# Designing a minibinder for an Ignicoccus 4VR protein

An arginine stands out on the helical surface of the target, a 4-vinyl reductase (4VR) domain-containing protein from Ignicoccus. Set among aromatic and aliphatic side chains, it offers a binder both a charged tip and a long hydrocarbon stem.

The target sequence: MRNSEEVERVVNETIEVIKERDVPLQSLTLAALLASLQQLGILTQGTVATLAKYFSLRIIAYMIYHKIVDMNKSVEENLMSAFKQYGFKDSEISINSKNGEVEIDIVTAKCKLCPKGVGGAELEGNACPVPYLVSYALTAMEGKTWKPELIKNGSSAKLTVVSKTGGICRMKIKRTE

The starting design, a 69-residue minibinder that meets it with two helices and an acidic loop: GFWNYVMVIAIGVVAAAADAVQELNERGINDDDDDDYDDDDGLSPETKKILEDHVAPAMKETDEFLKQQ

The two are predicted to dock like this:
Amino acid sequence: MRNSEEVERVVNETIEVIKERDVPLQSLTLAALLASLQQLGILTQGTVATLAKYFSLRIIAYMIYHKIVDMNKSVEENLMSAFKQYGFKDSEISINSKNGEVEIDIVTAKCKLCPKGVGGAELEGNACPVPYLVSYALTAMEGKTWKPELIKNGSSAKLTVVSKTGGICRMKIKRTE
Amino acid sequence: GFWNYVMVIAIGVVAAAADAVQELNERGINDDDDDDYDDDDGLSPETKKILEDHVAPAMKETDEFLKQQ
Repeated sequence: MRNSEEVERVVNETIEVIKERDVPLQSLTLAALLASLQQLGILTQGTVATLAKYFSLRIIAYMIYHKIVDMNKSVEENLMSAFKQYGFKDSEISINSKNGEVEIDIVTAKCKLCPKGVGGAELEGNACPVPYLVSYALTAMEGKTWKPELIKNGSSAKLTVVSKTGGICRMKIKRTE
Repeated sequence: GFWNYVMVIAIGVVAAAADAVQELNERGINDDDDDDYDDDDGLSPETKKILEDHVAPAMKETDEFLKQQ
């Protein structure tokens, strides 16, 4: 396969993702960095969890300092405010918090952070970064440990996105203390 | 602003991850067998150490760069 044909295919596939997601440039850039890690074989559950630790703590600190999030507000309000920085709209994400559990539903076709389909990248199994990003943000804001719920999918792999049916990516983050 | 801050951190983290994976490959470390590992992320203690040893210093350098902005 010629390089020029592969480049054209990658560009065209990415254009279709941009149209469908209605994604701002900055969020697409993050998704493309993640897609590059996936294509290099680096984006695994363990590497995602480690990277999310260092990334999310610094991002949430910025958001606290600049009052994008406010520890006097609800978990739902703070998480929604944070997601909106990445271009999510109210219709694209649902956040529900109950005693020690946060459930997040994202319209799969509209996820601004998803590397899948960016340049033909795949995202199978356990490598979605969003649950880990949220868990570390909650840990920082609440002062208590939060972790993504993991499920087995018939193999040794553990999944942080617990459901993808009906065009919705559902994830759960639970307080462990 | 926010996006400049985010992109600097993202670049630092990605670069460190690539360095860590290169070291894992050079050492022949393979975490495909997850029977005895920490259940939170599926990584051996050895692999976690290598990742942290690359990412923590890279984030320190990134923090210093941002401080000068």

All structures and binding changes here come from a computational model, and none has been observed experimentally. Every substitution is made in the binder, and each variant is compared with its parent, the best design so far.

## The helices and their connecting loop

Methionine 7 rests against the target's Gln26, Thr29 and Leu30, and leucine 51 against its Thr47 and Thr50. Does a variant taking methionine 7 to histidine and leucine 51 to aspartate bind less well than the parent?

Prediction: Yes, far less well, and the model cannot place it reliably. Both substitutions put polar groups where greasy ones met the target, so either could be responsible.

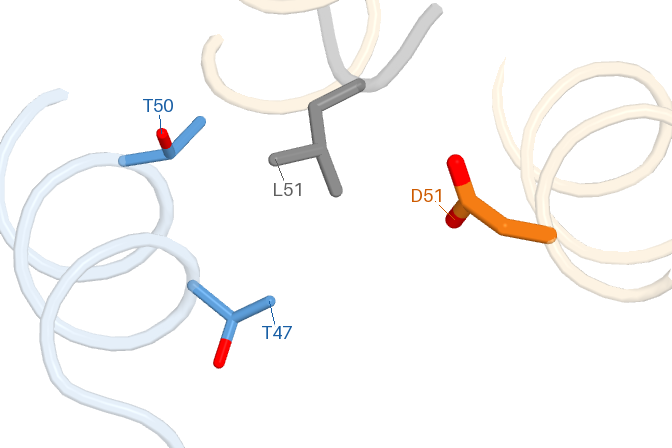
Leucine 51 to aspartate, overlaid on the parent's pose, with the old side chain gray, the new one orange, and target Thr47 and Thr50 blue. The close-ups each come from a single predicted structure, whose polar contacts are dashed; the text follows the consensus of the predictions, so the two can differ.

In the loop, leucine 43 lies against the target's Gly46. Should leucine 43 to phenylalanine be avoided?

Prediction: Yes, binding drops. The ring reaches target Thr47 as well as Gly46, but the binder's Trp3 and Val6 lose target Leu30. A local gain may be costing the first helix some of its fit.

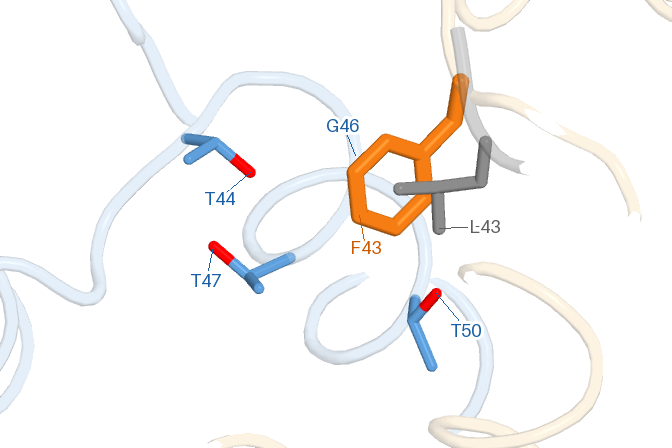
Leucine 43 to phenylalanine, beside target Thr44, Gly46, Thr47 and Thr50.

Aspartate 41 shares a backbone-to-backbone hydrogen bond with target Gly46. Is there any binding penalty from aspartate 41 to arginine?

Prediction: None; it's a bonus, and this variant becomes the parent. Arg41 finds no lasting partner, and the first helix both gains and loses packing, so the contacts offer no clear explanation. One possibility is less repulsion within the aspartate-rich loop.

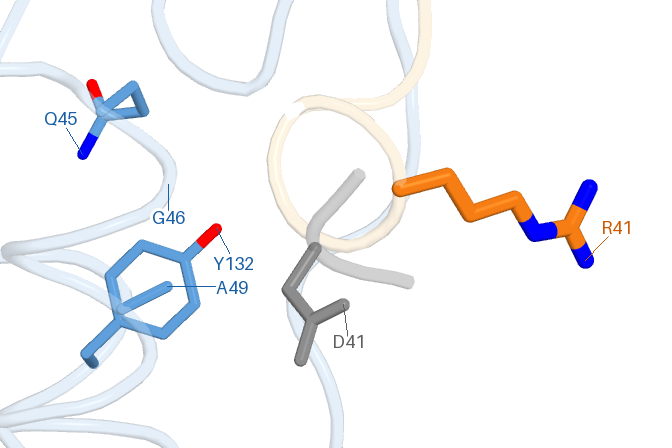
Aspartate 41 to arginine, near target Gln45, Gly46, Ala49 and Tyr132.

## Along the first helix

Valine 13 nestles against the target's Leu51 and Phe55. Suppose we change valine 13 to serine: would the design become a poorer binder?

Prediction: Yes, a much poorer one, with no dependable bound arrangement. A small, polar serine probably cannot cover this oily patch as valine does.

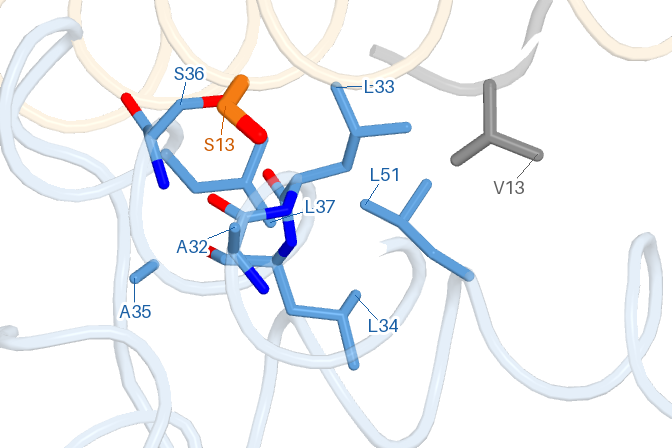
Valine 13 to serine, overlaid on the parent's pose near target Leu33, Leu37 and Leu51.

Asparagine 25 has no consistent contact with the target. If asparagine 25 to arginine were the only difference from the parent, would binding remain the same?

Prediction: No, it would fall sharply, and the binder's placement becomes uncertain. The contacts do not explain why.

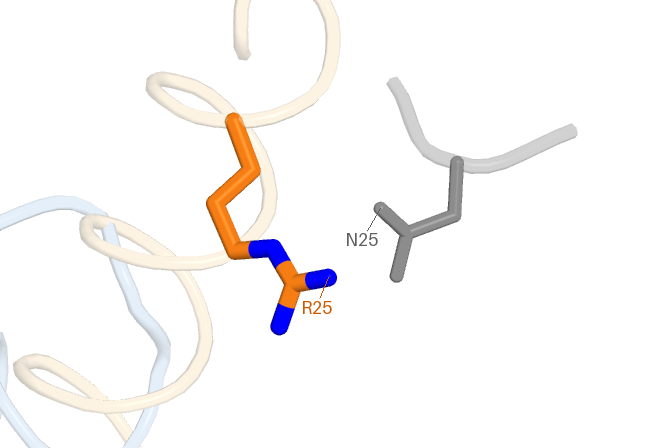
Asparagine 25 to arginine, overlaid on the parent's pose, with no target residue close enough to draw.

Alanine 10 touches target Leu33, while aspartate 63, on the second helix, forms a salt bridge with target Arg58. Does a variant with alanine 10 to methionine and aspartate 63 to asparagine bind less well?

Prediction: Yes, far less well, and no convincing complex emerges. Neutral asparagine cannot keep the salt bridge, which is a plausible cause, although the methionine may contribute too.

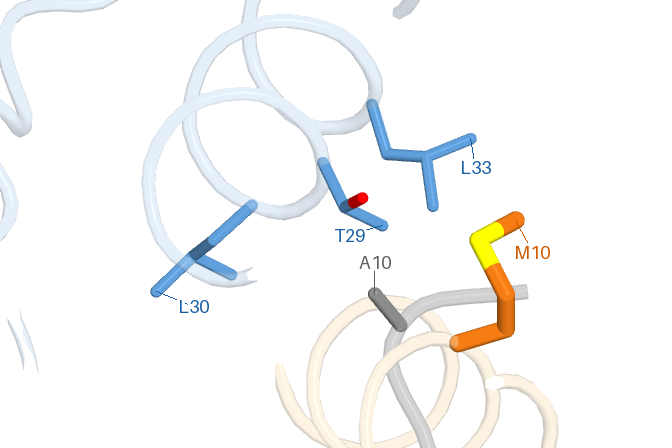
Alanine 10 to methionine, overlaid on the parent's pose beside target Thr29, Leu30 and Leu33.

## Around the target's Tyr54 and Arg58

Glutamate 52 leans on the target's Thr50 and Tyr54. Should glutamate 52 to aspartate be avoided?

Prediction: Not necessarily; it's about neutral, and the parent stays. The shorter acid keeps the charge and hydrogen-bonds to target Tyr54, apparently an even trade for the lost packing.

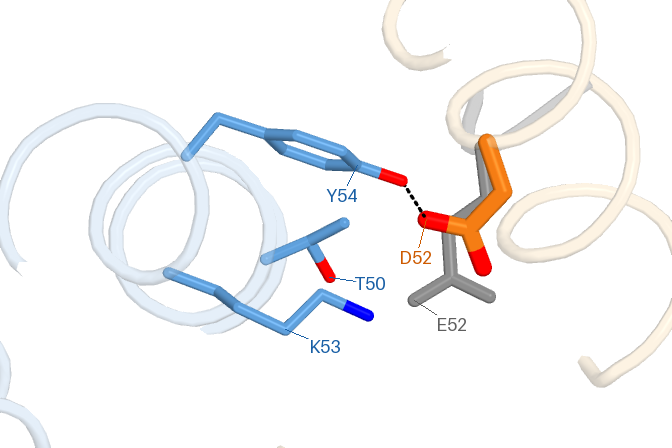
Glutamate 52 to aspartate, with target Thr50, Lys53 and Tyr54.

Valine 55 sits against target Leu51 and Tyr54. Is there any penalty from valine 55 to leucine?

Prediction: None to speak of, and no bonus either, so valine stays. Leucine meets the same residues, suggesting that either hydrophobic side chain can do this job.

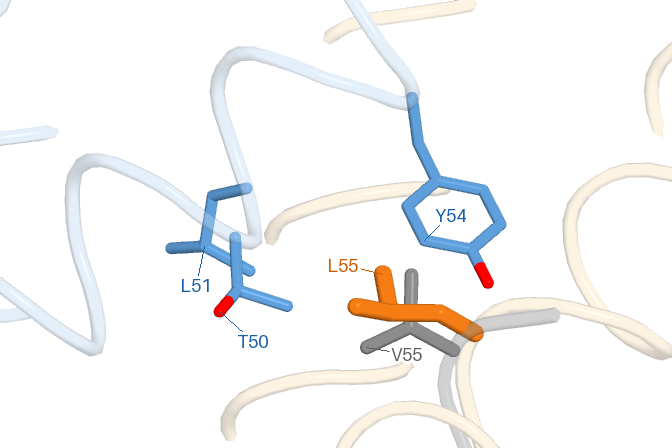
Valine 55 to leucine, with target Thr50, Leu51 and Tyr54.

The parent still has glutamate 52 against target Thr50 and Tyr54, and aspartate 63 paired with target Arg58. Suppose we change glutamate 52 to lysine and aspartate 63 to methionine: would binding be poorer?

Prediction: Yes, much poorer, and the model settles on no trustworthy pose. Removing acids near the target's Lys53 and Arg58 while adding a positive charge probably spoils the electrostatic match, though the two effects cannot be separated.

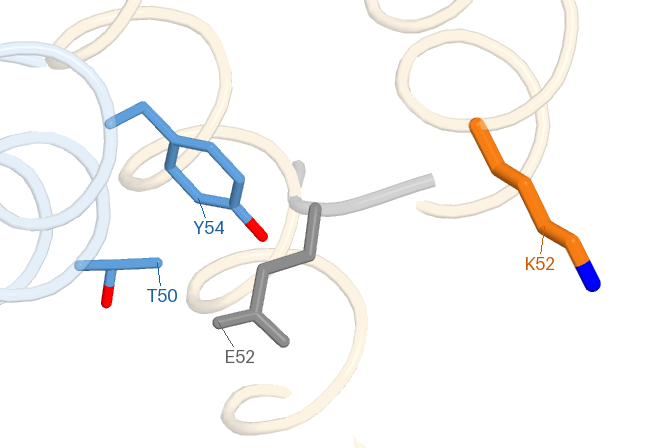
Glutamate 52 to lysine, overlaid on the parent's pose beside target Thr50 and Tyr54.

From the first helix, tyrosine 5 lies against target Arg58 and Tyr62 and hydrogen-bonds to the arginine's backbone. With tyrosine 5 to lysine as the only difference, would binding remain the same?

Prediction: No, it would decrease greatly, leaving the binding mode unclear. Lysine lacks the ring's broad packing surface, and its charge is probably unwelcome beside an arginine.

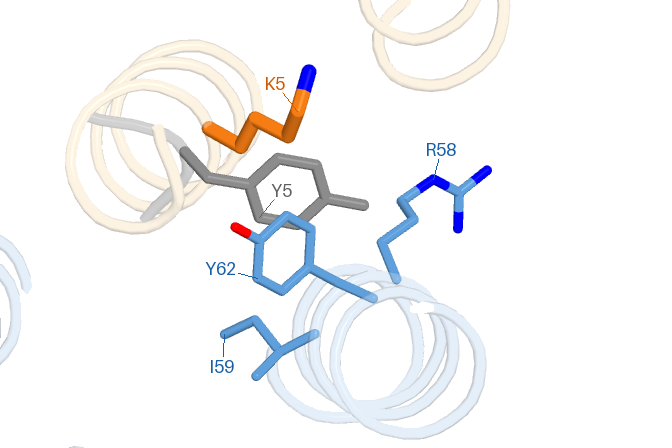
Tyrosine 5 to lysine, with target Arg58, Ile59 and Tyr62.

Lysine 48 only grazes target Thr50. Does the lysine 48 to asparagine variant bind less well than the parent?

Prediction: Yes, far less well. Asn48 makes no persistent contact, and the binder's Ala10 and Glu52 lose target Leu33 and Thr50, respectively, while other contacts form. These shifts hardly explain so large a drop; asparagine's poorer fit to helical structure may matter.

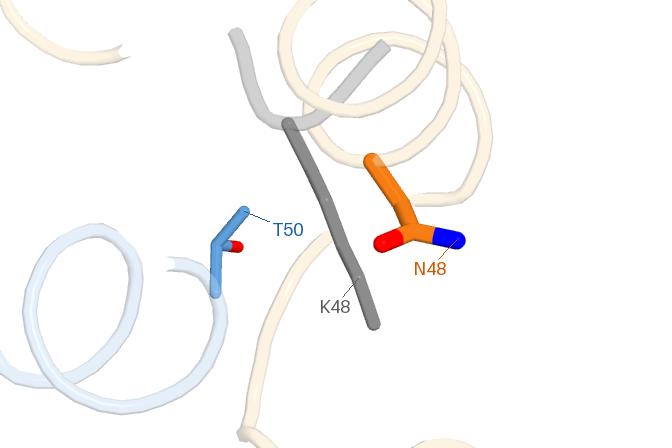
Lysine 48 to asparagine, near target Thr50.

Aspartate 63 supplies the salt bridge to target Arg58. Should aspartate 63 to valine be avoided?

Prediction: Yes, binding drops steeply. Valine only brushes the arginine, and the binder shifts position. This variant isolates position 63, supporting the idea that losing the acid also hurts the earlier paired substitutions there.

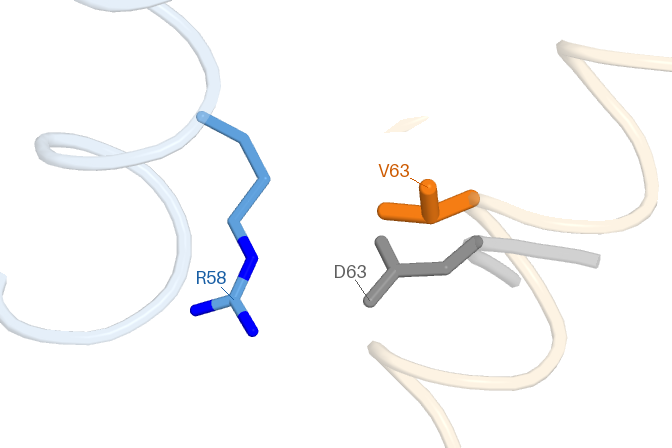
Aspartate 63 to valine, beside target Arg58.

## The surface around the target's Thr50 and Leu51

Alanine 17 scarcely reaches target Leu37, Ile42 and Leu51, and aspartate 31 in the loop has no regular target partner. Is there any penalty from alanine 17 to leucine together with aspartate 31 to valine?

Prediction: None; the pair improves binding, and both substitutions pass into the new parent. The binder repositions, with Leu17 against target Thr47, Thr50 and Leu51 and Val31 just reaching target Thr44. Leucine plausibly fills space that alanine leaves empty, but the loop also sheds a charge, so neither can take sole credit.

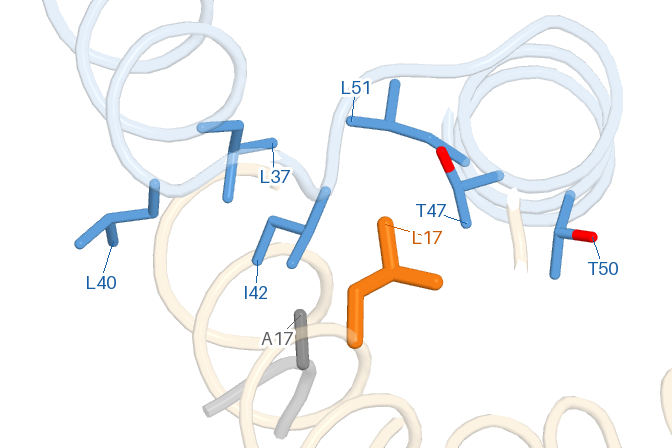
Alanine 17 to leucine, among target Leu37, Ile42, Thr47, Thr50 and Leu51.

In this parent, glutamate 52 forms a salt bridge with target Lys53, and both touches and hydrogen-bonds to target Tyr54. Suppose we now change glutamate 52 to aspartate: would the design become a poorer binder?

Prediction: No, a better one, and it becomes the parent. Asp52 keeps those interactions, while the binder's Asp38 gains a salt bridge to target Lys147 and its Arg41 a backbone hydrogen bond to target Gln45. The substitution is neutral in the earlier background, so the shorter acid may suit the shifted pose in particular.

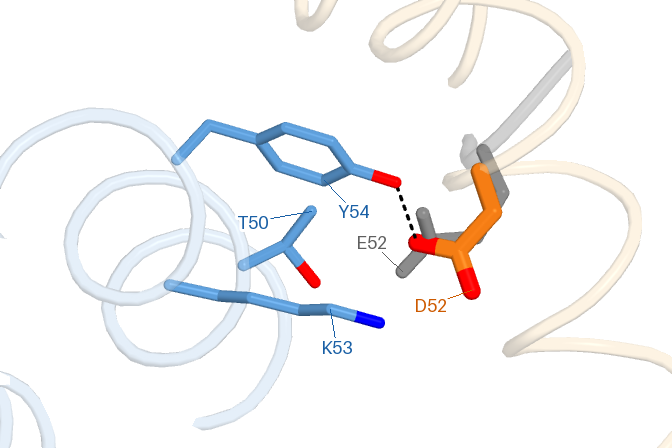
Glutamate 52 to aspartate, facing target Thr50, Lys53 and Tyr54.

Valine 6 contacts target Phe55 and Ile59, and alanine 10 now also meets that phenylalanine. If valine 6 to threonine and alanine 10 to isoleucine were the only differences, would binding remain the same?

Prediction: Yes, about the same, and neither is kept. Threonine, shaped like valine, holds the same partners, while isoleucine spreads across target Leu30, Leu33, Leu51 and Phe55. Extra packing may offset added polarity, or both may matter little.

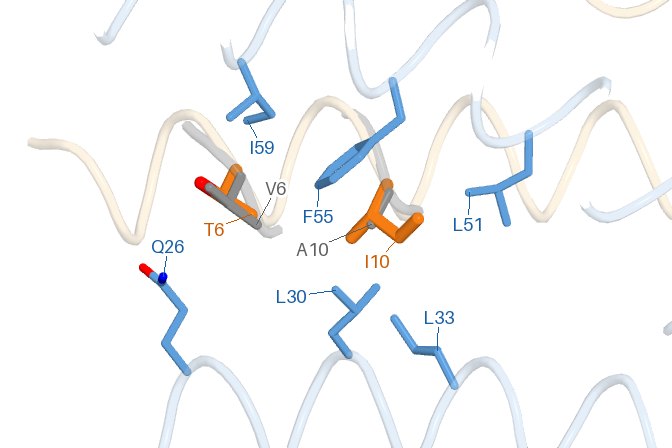
Alanine 10 to isoleucine and valine 6 to threonine, with target Leu30, Leu33, Leu51, Phe55 and Ile59.

## The target's Gly46 and its surroundings

Leucine 43 still rests on target Gly46. Does the leucine 43 to tyrosine variant bind less well?

Prediction: No, about as well, and the parent is unchanged. Tyrosine keeps that contact and hydrogen-bonds to target Thr44 and the backbone of Thr47, while the loop loses salt bridges to target Lys147 and Lys158. Its hydroxyl may explain why it fares better than phenylalanine, although their parents differ.

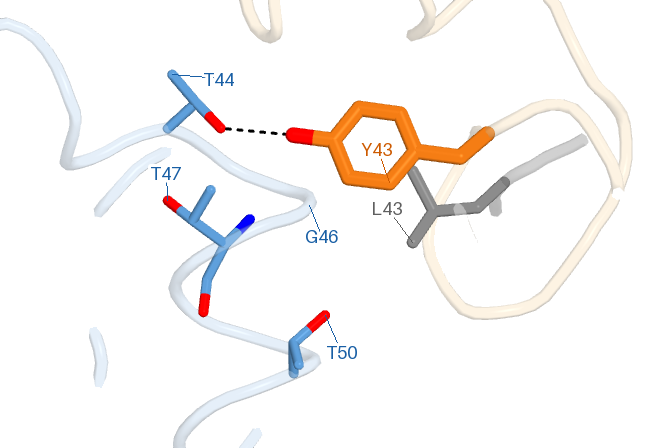
Leucine 43 to tyrosine, beside target Thr44, Gly46, Thr47 and Thr50.

Aspartate 32 touches and hydrogen-bonds to target Thr44, near where leucine 43 meets target Gly46. Should aspartate 32 to glutamate with leucine 43 to lysine be avoided?

Prediction: Yes, binding drops. Glu32 leaves the threonine for target Gly41, and Lys43 keeps no firm hold on the target. Either lost interaction could account for the decline.

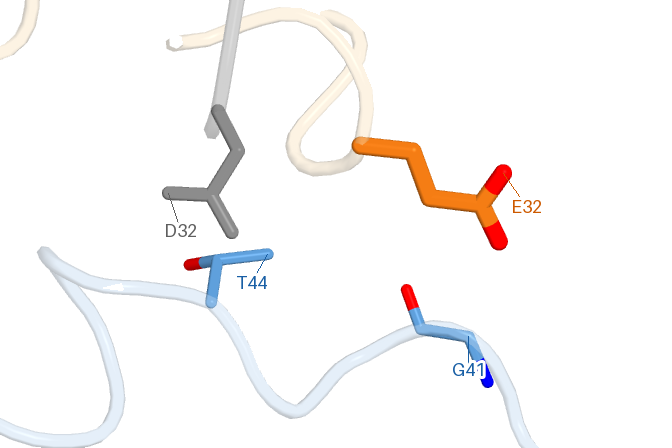
Aspartate 32 to glutamate, with the parent overlaid on the new pose near target Gly41 and Thr44.

Leucine 17 presses against target Thr50 and Leu51. Is there any penalty from leucine 17 to glutamine?

Prediction: Yes, a heavy one, and the model can no longer say where the binder sits. Glutamine is similar in size but polar, which suggests that this position depends on hydrophobic character.

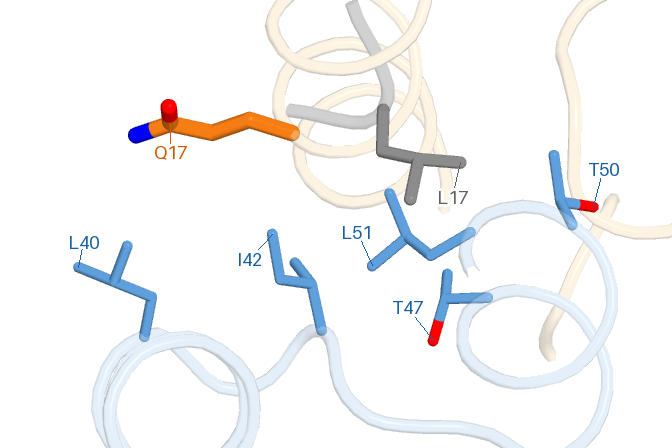
Leucine 17 to glutamine, among target Leu40, Ile42, Thr47, Thr50 and Leu51.

## The interface as a whole

The best design carries aspartate 41 to arginine, alanine 17 to leucine, aspartate 31 to valine and glutamate 52 to aspartate. It is predicted to bind far better than the start, with a confidently modelled interface.

Its sequence: GFWNYVMVIAIGVVAALADAVQELNERGINVDDDDDYDDDRGLSPETKKILDDHVAPAMKETDEFLKQQ

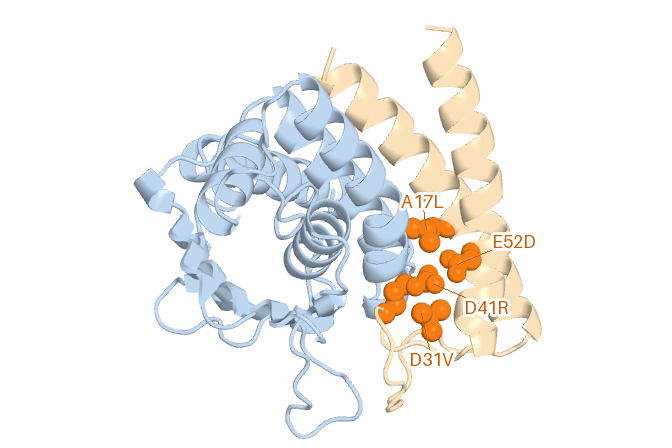
The final complex, with the target pale blue, the binder pale orange, and side chains that differ from the start as orange spheres.

The predictions favor a hydrophobic face on the binder's first helix. Val13 and Leu17 cover the region around target Leu51, and Tyr5 lays its ring against target Arg58 and Tyr62. The polar or charged replacements tried at these positions all carry large predicted costs. The binder's Phe2, Trp3, Ile9 and Val14 extend this face, though no variant tests them.

On the second helix, the predictions favor acids opposite the target's positive charges: Asp63 for Arg58, and Asp52 for Lys53 and the neighboring Tyr54. Between them, binder position 55 accepts valine or leucine.

In the loop, the favored design has Val31 and Arg41 in place of aspartates, yet retains the acids that reach target Thr44, Lys147 and Lys158. Position 43 does about equally well with leucine or tyrosine, and less well with phenylalanine.

Above all, the predictions advise against polar side chains at binder positions 13 and 17, lysine at 5, and losing the acid at 63. They also disfavor arginine at 25 and asparagine at 48, so a position with little target contact is not necessarily free to change.